Student: The target is a cupin domain-containing protein from Myxococcota.

Target sequence: MQIGRGEPSVRDNLFGGAGTVLVWDLLGARSAAPFTAVLACELSEAGSVGRHSQQRDAEIVIGLTGCGEAKVDGRALPFGPGAVIHLPLGAALELVNERTDAPLRYLIIKANSPG

Starting minibinder: GELENFLNQVEIMKQLMKIVKDLKDDIKDEIINVMKAVVNAMAKFSGSEEFKEIKDFMLEKLKNFRENPDKVFEEIMKFLDEKEKEAEEELKQ

Structure prediction before any mutation:
């Protein structure tokens, strides 16, 4: 599965996690309201994204490939292809790639609530 | 303006369709519901008749996406390409 084109941003130890996350910003500087971000992400083998809370936008995270675990407000959920996580404002997310031989790929969609 | 936002909305939807289609057998009802929510949010924000037409088309086609992903994908992409071309012609005027 090809999840992004061009040069990704490289995030090491994201939110205090292990390894690297490659990020392709599919929206970029363009306006496609109501969305504020659409990100394709690749978390390295055995990597993790540390616990962080949604500060400004609600977020949807969609699993694409790989095998991992998400924690939402500390509650663990399996996370892999076809998984959907809804994160309202204030919700905390943590991701762990359980594979040592494959990256974890996922999509993030962020939006402001309609007023 | 509004037309540029419309074109960006269409482009994002095309990219999301390509990504979701590549999930193949892992296309679940929850994924379909996310796609419907995306289309509904875009239409609600836009308020334009052009995007309401896209919303109605997308919501109808997504009903069968899981059963016939390749066919539905091609129909949606063709429709979105047509709407993109119409909007681009409007910008030239």
């Amino acid at each position: 599965m090809q999840i992004g084109r061009g040069e990704p941003s490289v995030r090491d130890n994201l939110f205090g996690g292990a390894g690297t996350v490659l990020v392709w910003d599919l929206l970029g500087a363009r306006s496609a309201a109501p969305f504020t971000a659409v990100l394709a992400c690749e978390l390295s083998e055995a990597g993790s994204v540390g616990r962080h809370s949604q500060q400004r936008d609600a977020e949807i995270v969609i699993g694409l490939t790989g095998c991992g675990e998400a924690k939402v407000d500390g509650r663990a959920l399996p996370f892999g292809p076809g998984a959907v996580i809804h994160l309202p404002l204030g919700a905390a997310l943590e991701l762990v790639n359980e594979r040592t031989d494959a990256p974890l790929r996922y999509l993030i969609i962020k939006a402001n609530s309609p007023g | 303006g509004e037309l540029e936002n419309f074109l960006n909305q269409v482009e994002i939807m095309k990219q999301l369709m390509k990504i979701v289609k590549d999930l193949k057998d892992d296309i679940k009802d929850e994924i379909i519901n996310v796609m419907k929510a995306v289309v509904n949010a875009m239409a609600k924000f836009s308020g334009s008749e052009e995007f309401k037409e896209i919303k109605d088309f997308m919501l109808e086609k997504l009903k069968n996406f899981r059963e016939n992903p390749d066919k539905v994908f091609e129909e949606i992409m063709k429709f979105l390409d047509e709407k993109e071309k119409e909007a681009e012609e409007e910008l030239k005027q």

Tutor: All structures and effects described here are computed predictions, so real binding may differ.

Student: What happens in the first step, with N5F and D26L in the binder?

Tutor: Asn5, on the binder's first helix, hydrogen-bonds to target Ser31 and the backbone of Ala33, while binder Asp26, in a loop, rests on target Pro81. Predicted affinity decreases sharply, and the variant has no reliable pose. Phenylalanine's side chain cannot make those hydrogen bonds, a plausible cause, though either swap could be responsible.

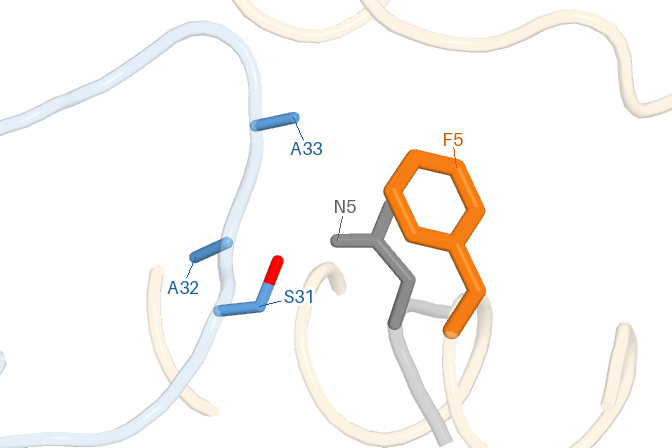
N5F, overlaid on the earlier pose, by target Ser31, Ala32 and Ala33, with the old side chain gray, the new one orange and target residues blue. Only one of the repeated predictions is pictured each time, with dashes for its possible hydrogen bonds; a bond that most other predictions lack is treated as absent in the text.

Student: Back on the starting design, what about K28L and V38I?

Tutor: Both are on the binder's second helix, where Lys28 grazes target Gly82 and Val38 lies against target Phe35. The pair decreases predicted affinity and leaves the placement uncertain. Isoleucine's extra carbon may fit poorly, but the contacts don't settle the cause.

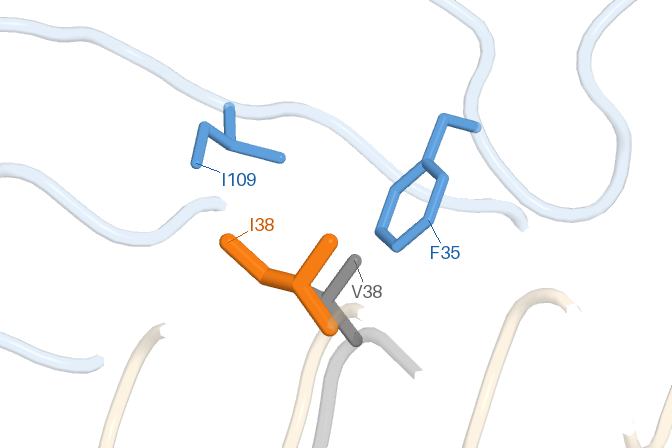
V38I with target Phe35 and Ile109.

Student: And Q15F with L23V?

Tutor: On the first helix, binder Gln15 brushes target Leu26 and Arg30, and binder Leu23 sits against target Leu64 and Pro81. There is a large decrease in predicted affinity, with no dependable pose. Valine may be too short to reach its neighbors, or phenylalanine may be a poor substitute for a polar group near the arginine.

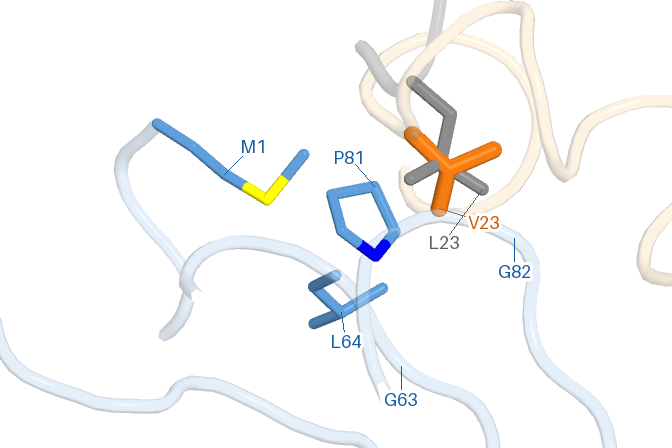
L23V, overlaid on the earlier pose, with target Met1, Gly63, Leu64, Pro81 and Gly82.

Student: How do N5V and F45W fare?

Tutor: Binder Asn5 has its hydrogen bonds to the target's Ser31 loop, and binder Phe45, on the second helix, leans on Ala33 and Pro34 of that loop. Predicted affinity decreases, and no clear binding position emerges. Valine gives up the polar group and tryptophan needs more room, so either might disturb the fit.

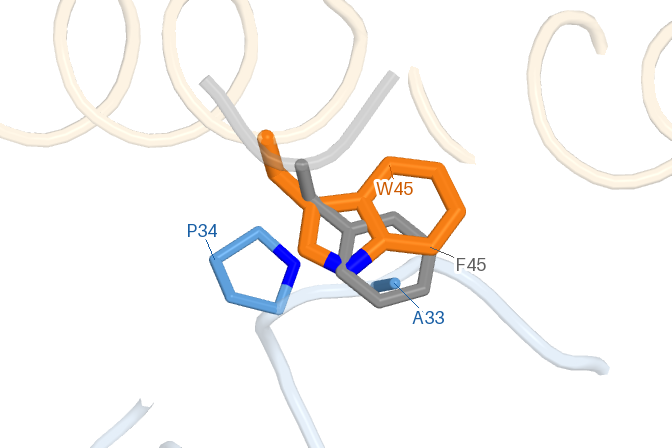
F45W beside target Ala33 and Pro34.

Student: What about L23E with M42F?

Tutor: Binder Leu23 touches target Leu64 and Pro81, and binder Met42, on the second helix, touches target Phe35. Predicted affinity increases greatly, making this the current lead. The pose shifts. Glu23 lies along target Leu64 and Thr65 and forms a salt bridge with Arg105, while Phe42 meets both Phe35 and Ile109 of the target. Binder Asn5 also settles against target Ala32 and Ala33, although binder Ile19, Asp26 and Glu30 lose their contacts with target Leu64, Pro81 and Val84, respectively.

Glutamate probably suits this spot because its carbons can cover a greasy surface while its tip pairs with arginine, and phenylalanine offers a broad face to a hydrophobic patch. The credit can't be divided between them.

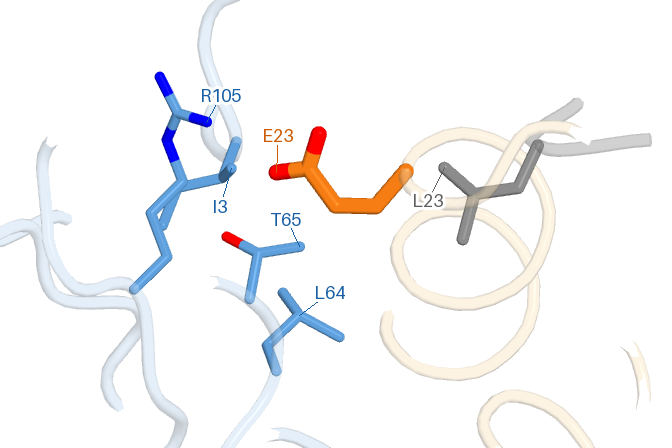
L23E, with the old binder overlaid on the new pose, among target Ile3, Leu64, Thr65 and Arg105.

Student: With Glu23 and Phe42 carried forward, what do N5L and V38M do?

Tutor: In the current lead, binder Asn5 hydrogen-bonds to target Ser31 and the Ala32 backbone, and binder Val38 only skims target Ile62 and Leu107. The result is a steep decrease in predicted affinity. The binder shifts, putting Leu5 on target Leu26, and its Asn8 and Gln9 lose their backbone hydrogen bonds to the Ser31 loop. Met38 hardly reaches target Val38 and Leu107. Asn5 may therefore help hold its neighbors in place too.

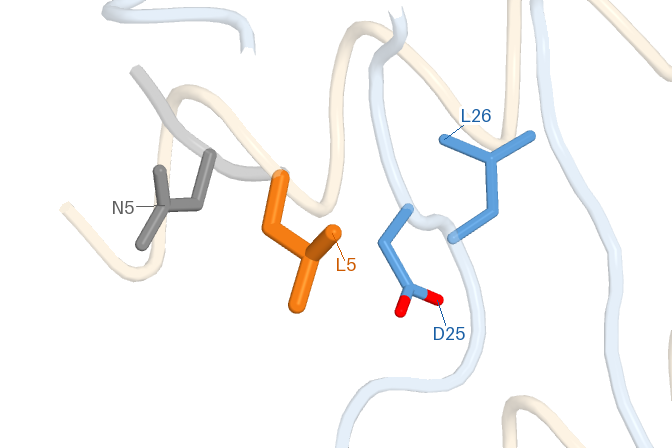
N5L, with the old binder overlaid on the new pose, near target Asp25 and Leu26.

Student: Suppose the swaps are D22N and V38Y?

Tutor: Binder Asp22, on the first helix, rests on target Met1, and binder Val38 is just within reach of target Ile62 and Leu107. Predicted affinity decreases substantially. Asn22 stays on Met1, and Tyr38 packs against target Ile62, Leu107 and Ile109. However, binder Ile12 loses target Arg30, and binder Val20 and Glu23 lose target Leu64. The ring may act as a wedge, gaining contact locally while lifting the first helix.

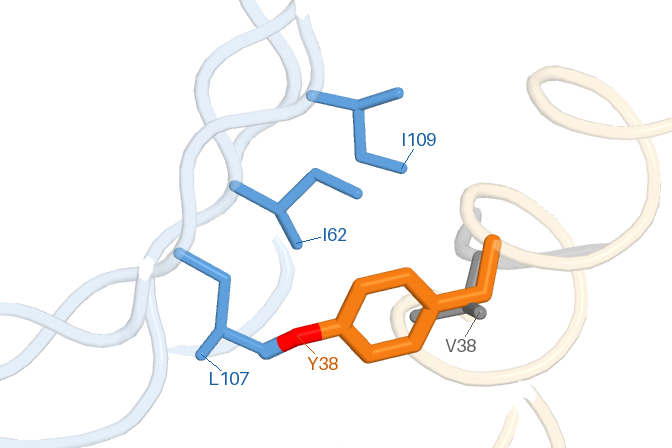
V38Y among target Ile62, Leu107 and Ile109.

Student: What comes of N5A with A37I?

Tutor: Binder Asn5 is bonded to the Ser31 loop, and binder Ala37, on the second helix, sits against target Ile62. Predicted affinity shows a large decrease, and the pose becomes unreliable. Alanine removes the side-chain hydrogen bonds at position 5, and isoleucine may crowd position 37.

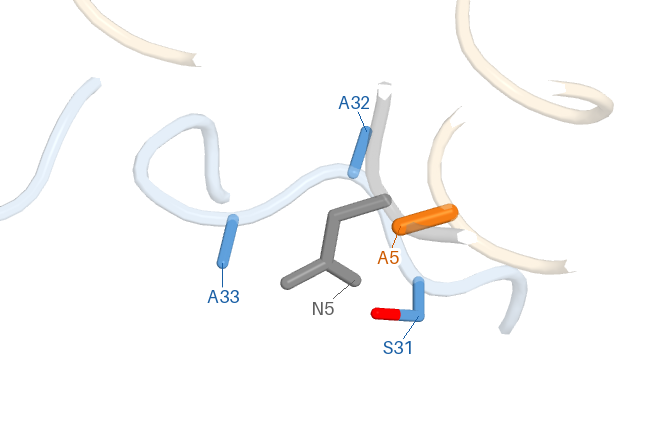
N5A beside target Ser31, Ala32 and Ala33.

Student: And A37I paired with E4D?

Tutor: Binder Glu4, on the first helix, only brushes target Ser31, while Ala37 has its contact with target Ile62. Again predicted affinity decreases sharply, without a trustworthy pose. Asn5 is intact this time, which points toward the shared isoleucine as too bulky, though A37I never appears alone.

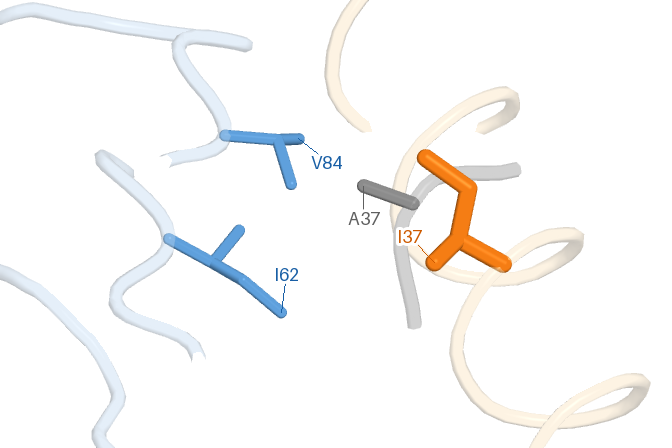
A37I with target Ile62 and Val84.

Student: What does the current lead make of N5F and A41E?

Tutor: Binder Asn5 holds the Ser31 loop, and binder Ala41, on the second helix, lies on target Ile60. The swaps bring a large decrease in predicted affinity and no settled placement. Besides the loss of asparagine's polar group, burying a charge against isoleucine is likely to be costly.

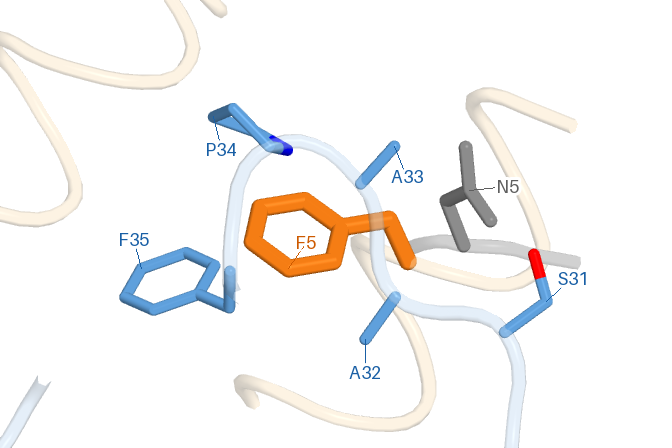
N5F, overlaid on the earlier pose, along the target loop from Ser31 to Phe35.

Student: How about N5D and Q15E?

Tutor: Binder Asn5 bonds to target Ser31 and the Ala32 backbone, and binder Gln15 rests on target Leu26. Predicted affinity increases, and this becomes the current lead. Asp5 keeps the Ser31 hydrogen bond, packs against Ala32 and Ala33, and bonds to the Ala33 backbone. Glu15 forms a salt bridge with target Arg30, as does binder Glu11, and binder Glu23 adds a hydrogen bond to target Thr65.

Both swaps add negative charge with almost no change of shape. Aspartate can still accept hydrogen bonds, and glutamate complements the arginine, so both may contribute.

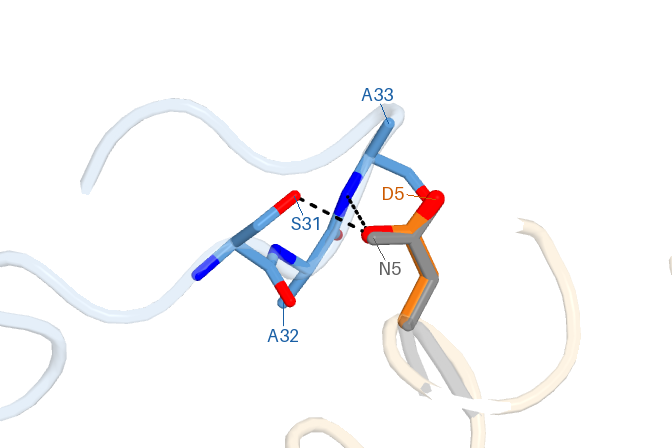
N5D beside target Ser31, Ala32 and Ala33.

Student: From that design, what do D5E and E15N do?

Tutor: Binder Asp5 is hydrogen-bonded to the Ser31 loop, and binder Glu15 pairs with target Arg30. Predicted affinity decreases greatly, leaving no credible pose. Glutamate keeps the charge at position 5 but may overshoot the loop, while asparagine at 15 is shorter and cannot form a salt bridge.

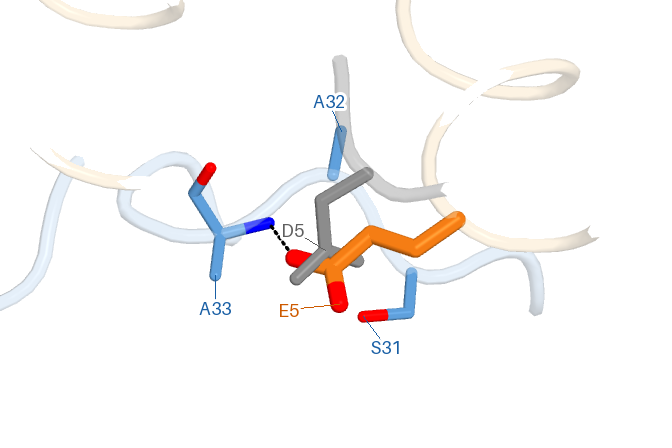
D5E next to target Ser31, Ala32 and Ala33.

Student: And E23M with F42Q?

Tutor: Binder Glu23 engages target Leu64, Thr65 and Arg105, and binder Phe42 covers target Phe35 and Ile109. A large decrease in predicted affinity follows, and the binder's position is uncertain. Methionine cannot pair with arginine, and glutamine puts a polar group on a greasy patch. This fits the idea that at least one of these positions matters a great deal.

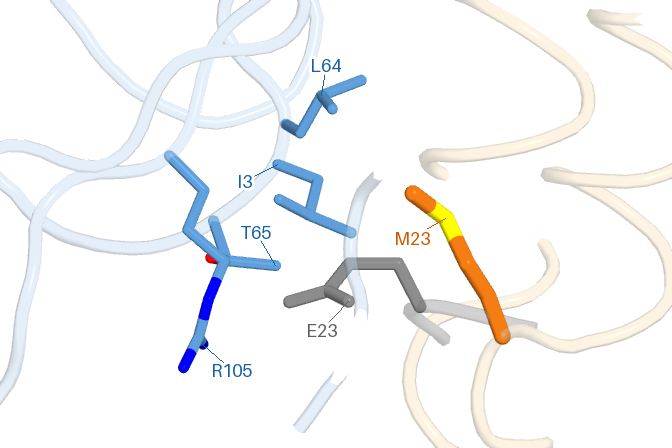
E23M among target Ile3, Leu64, Thr65 and Arg105.

Student: What about D22E and F73Y?

Tutor: In the current lead, neither binder Asp22 nor Phe73, on the fourth helix, keeps steady contact with the target. Predicted affinity is essentially unchanged, so the current lead stays. The new residues make no lasting contact either, which probably explains why these mild swaps are tolerated.

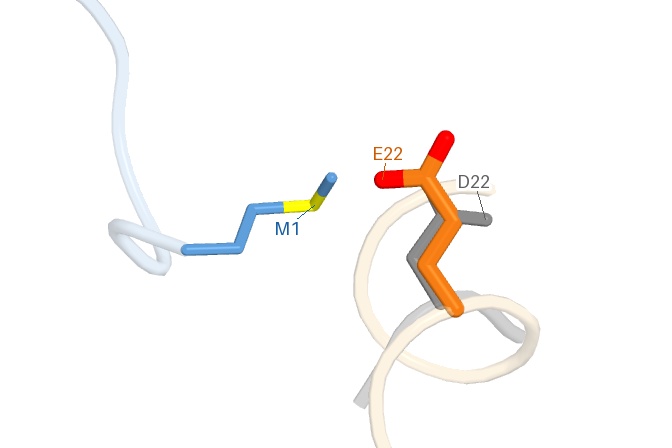
D22E with target Met1.

Student: What happens with N33Q and A41L?

Tutor: On the second helix, binder Asn33 grazes target Gly82, and Ala41 sits on target Ile60. Together they decrease predicted affinity. Gln33 does hydrogen-bond to the Gly82 backbone, Leu41 reaches target Ile109 as well as Ile60, and binder Asn8 picks up target Ala32. But binder Val34 trades target Pro81 for Ile62, and binder Glu23 loses its hydrogen bond to Thr65 and its salt bridge with Arg105. The longer side chains may nudge the binder enough to break interactions worth more than those gained.

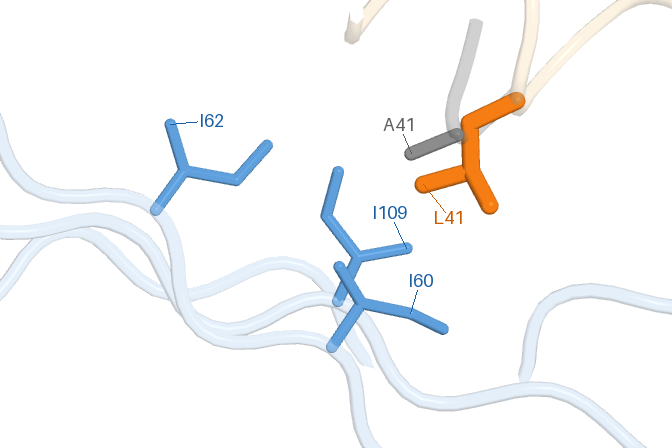
A41L with target Ile60, Ile62 and Ile109.

Student: And D5I with V38M?

Tutor: Binder Asp5 grips the Ser31 loop, and binder Val38 has only slight contact with target Ile62 and Leu107. Predicted affinity decreases sharply, and the binder adopts a different pose. Met38 packs on target Leu107 and Ile109, but Ile5 merely skims target Asp25, Leu26 and Gly28. The extra packing apparently cannot make up for leaving the loop.

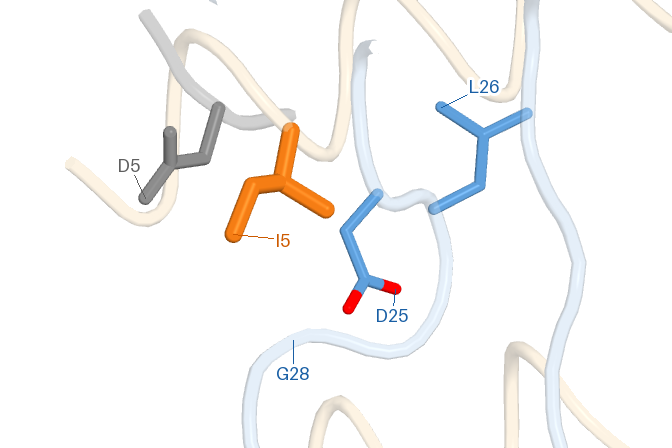
D5I, with the old binder overlaid on the new pose, near target Asp25, Leu26 and Gly28.

Student: Which design comes out best overall?

Tutor: The one carrying N5D, Q15E, L23E and M42F. Its predicted affinity is far higher than the starting design's, and its interface is modelled with confidence.

Final sequence: GELEDFLNQVEIMKELMKIVKDEKDDIKDEIINVMKAVVNAFAKFSGSEEFKEIKDFMLEKLKNFRENPDKVFEEIMKFLDEKEKEAEEELKQ

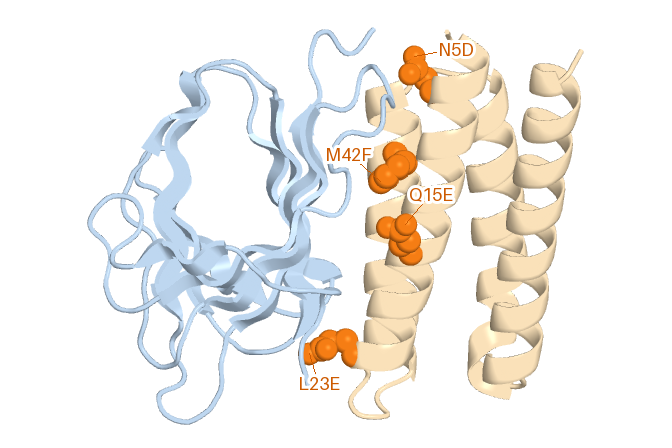
The final complex, with the target pale blue, the binder pale orange and the side chains that differ from the start as orange spheres.

Student: So what does this target want from a binder?

Tutor: The predictions favor polar anchors on the first helix. Binder position 5 suits a short hydrogen-bond acceptor, aspartate or asparagine, which holds the target's Ser31 to Ala33 loop alongside binder Asn8 and Gln9. Glutamates at 11 and 15 pair with target Arg30, and one at 23 meets Arg105 and Thr65. Among these, binder Ile12, Leu16 and Ile19 cover target Leu26, Leu27, Val38 and Leu107.

On the second helix, they favor phenylalanines at 42 and 45 against target Phe35 and Ile109, with Phe45 also reaching Ala58 to Ile60, Lys110 and Ala111. Small side chains fit best near target Ile60 and Ile62: alanine at 37 and 41, valine at 38.

They disfavor hydrophobic or longer residues at 5, extra bulk at 37, 38 or 41, polar groups on the hydrophobic patch, and new packing that costs the salt bridges. Since the swaps all come in pairs, each single-position preference remains an inference.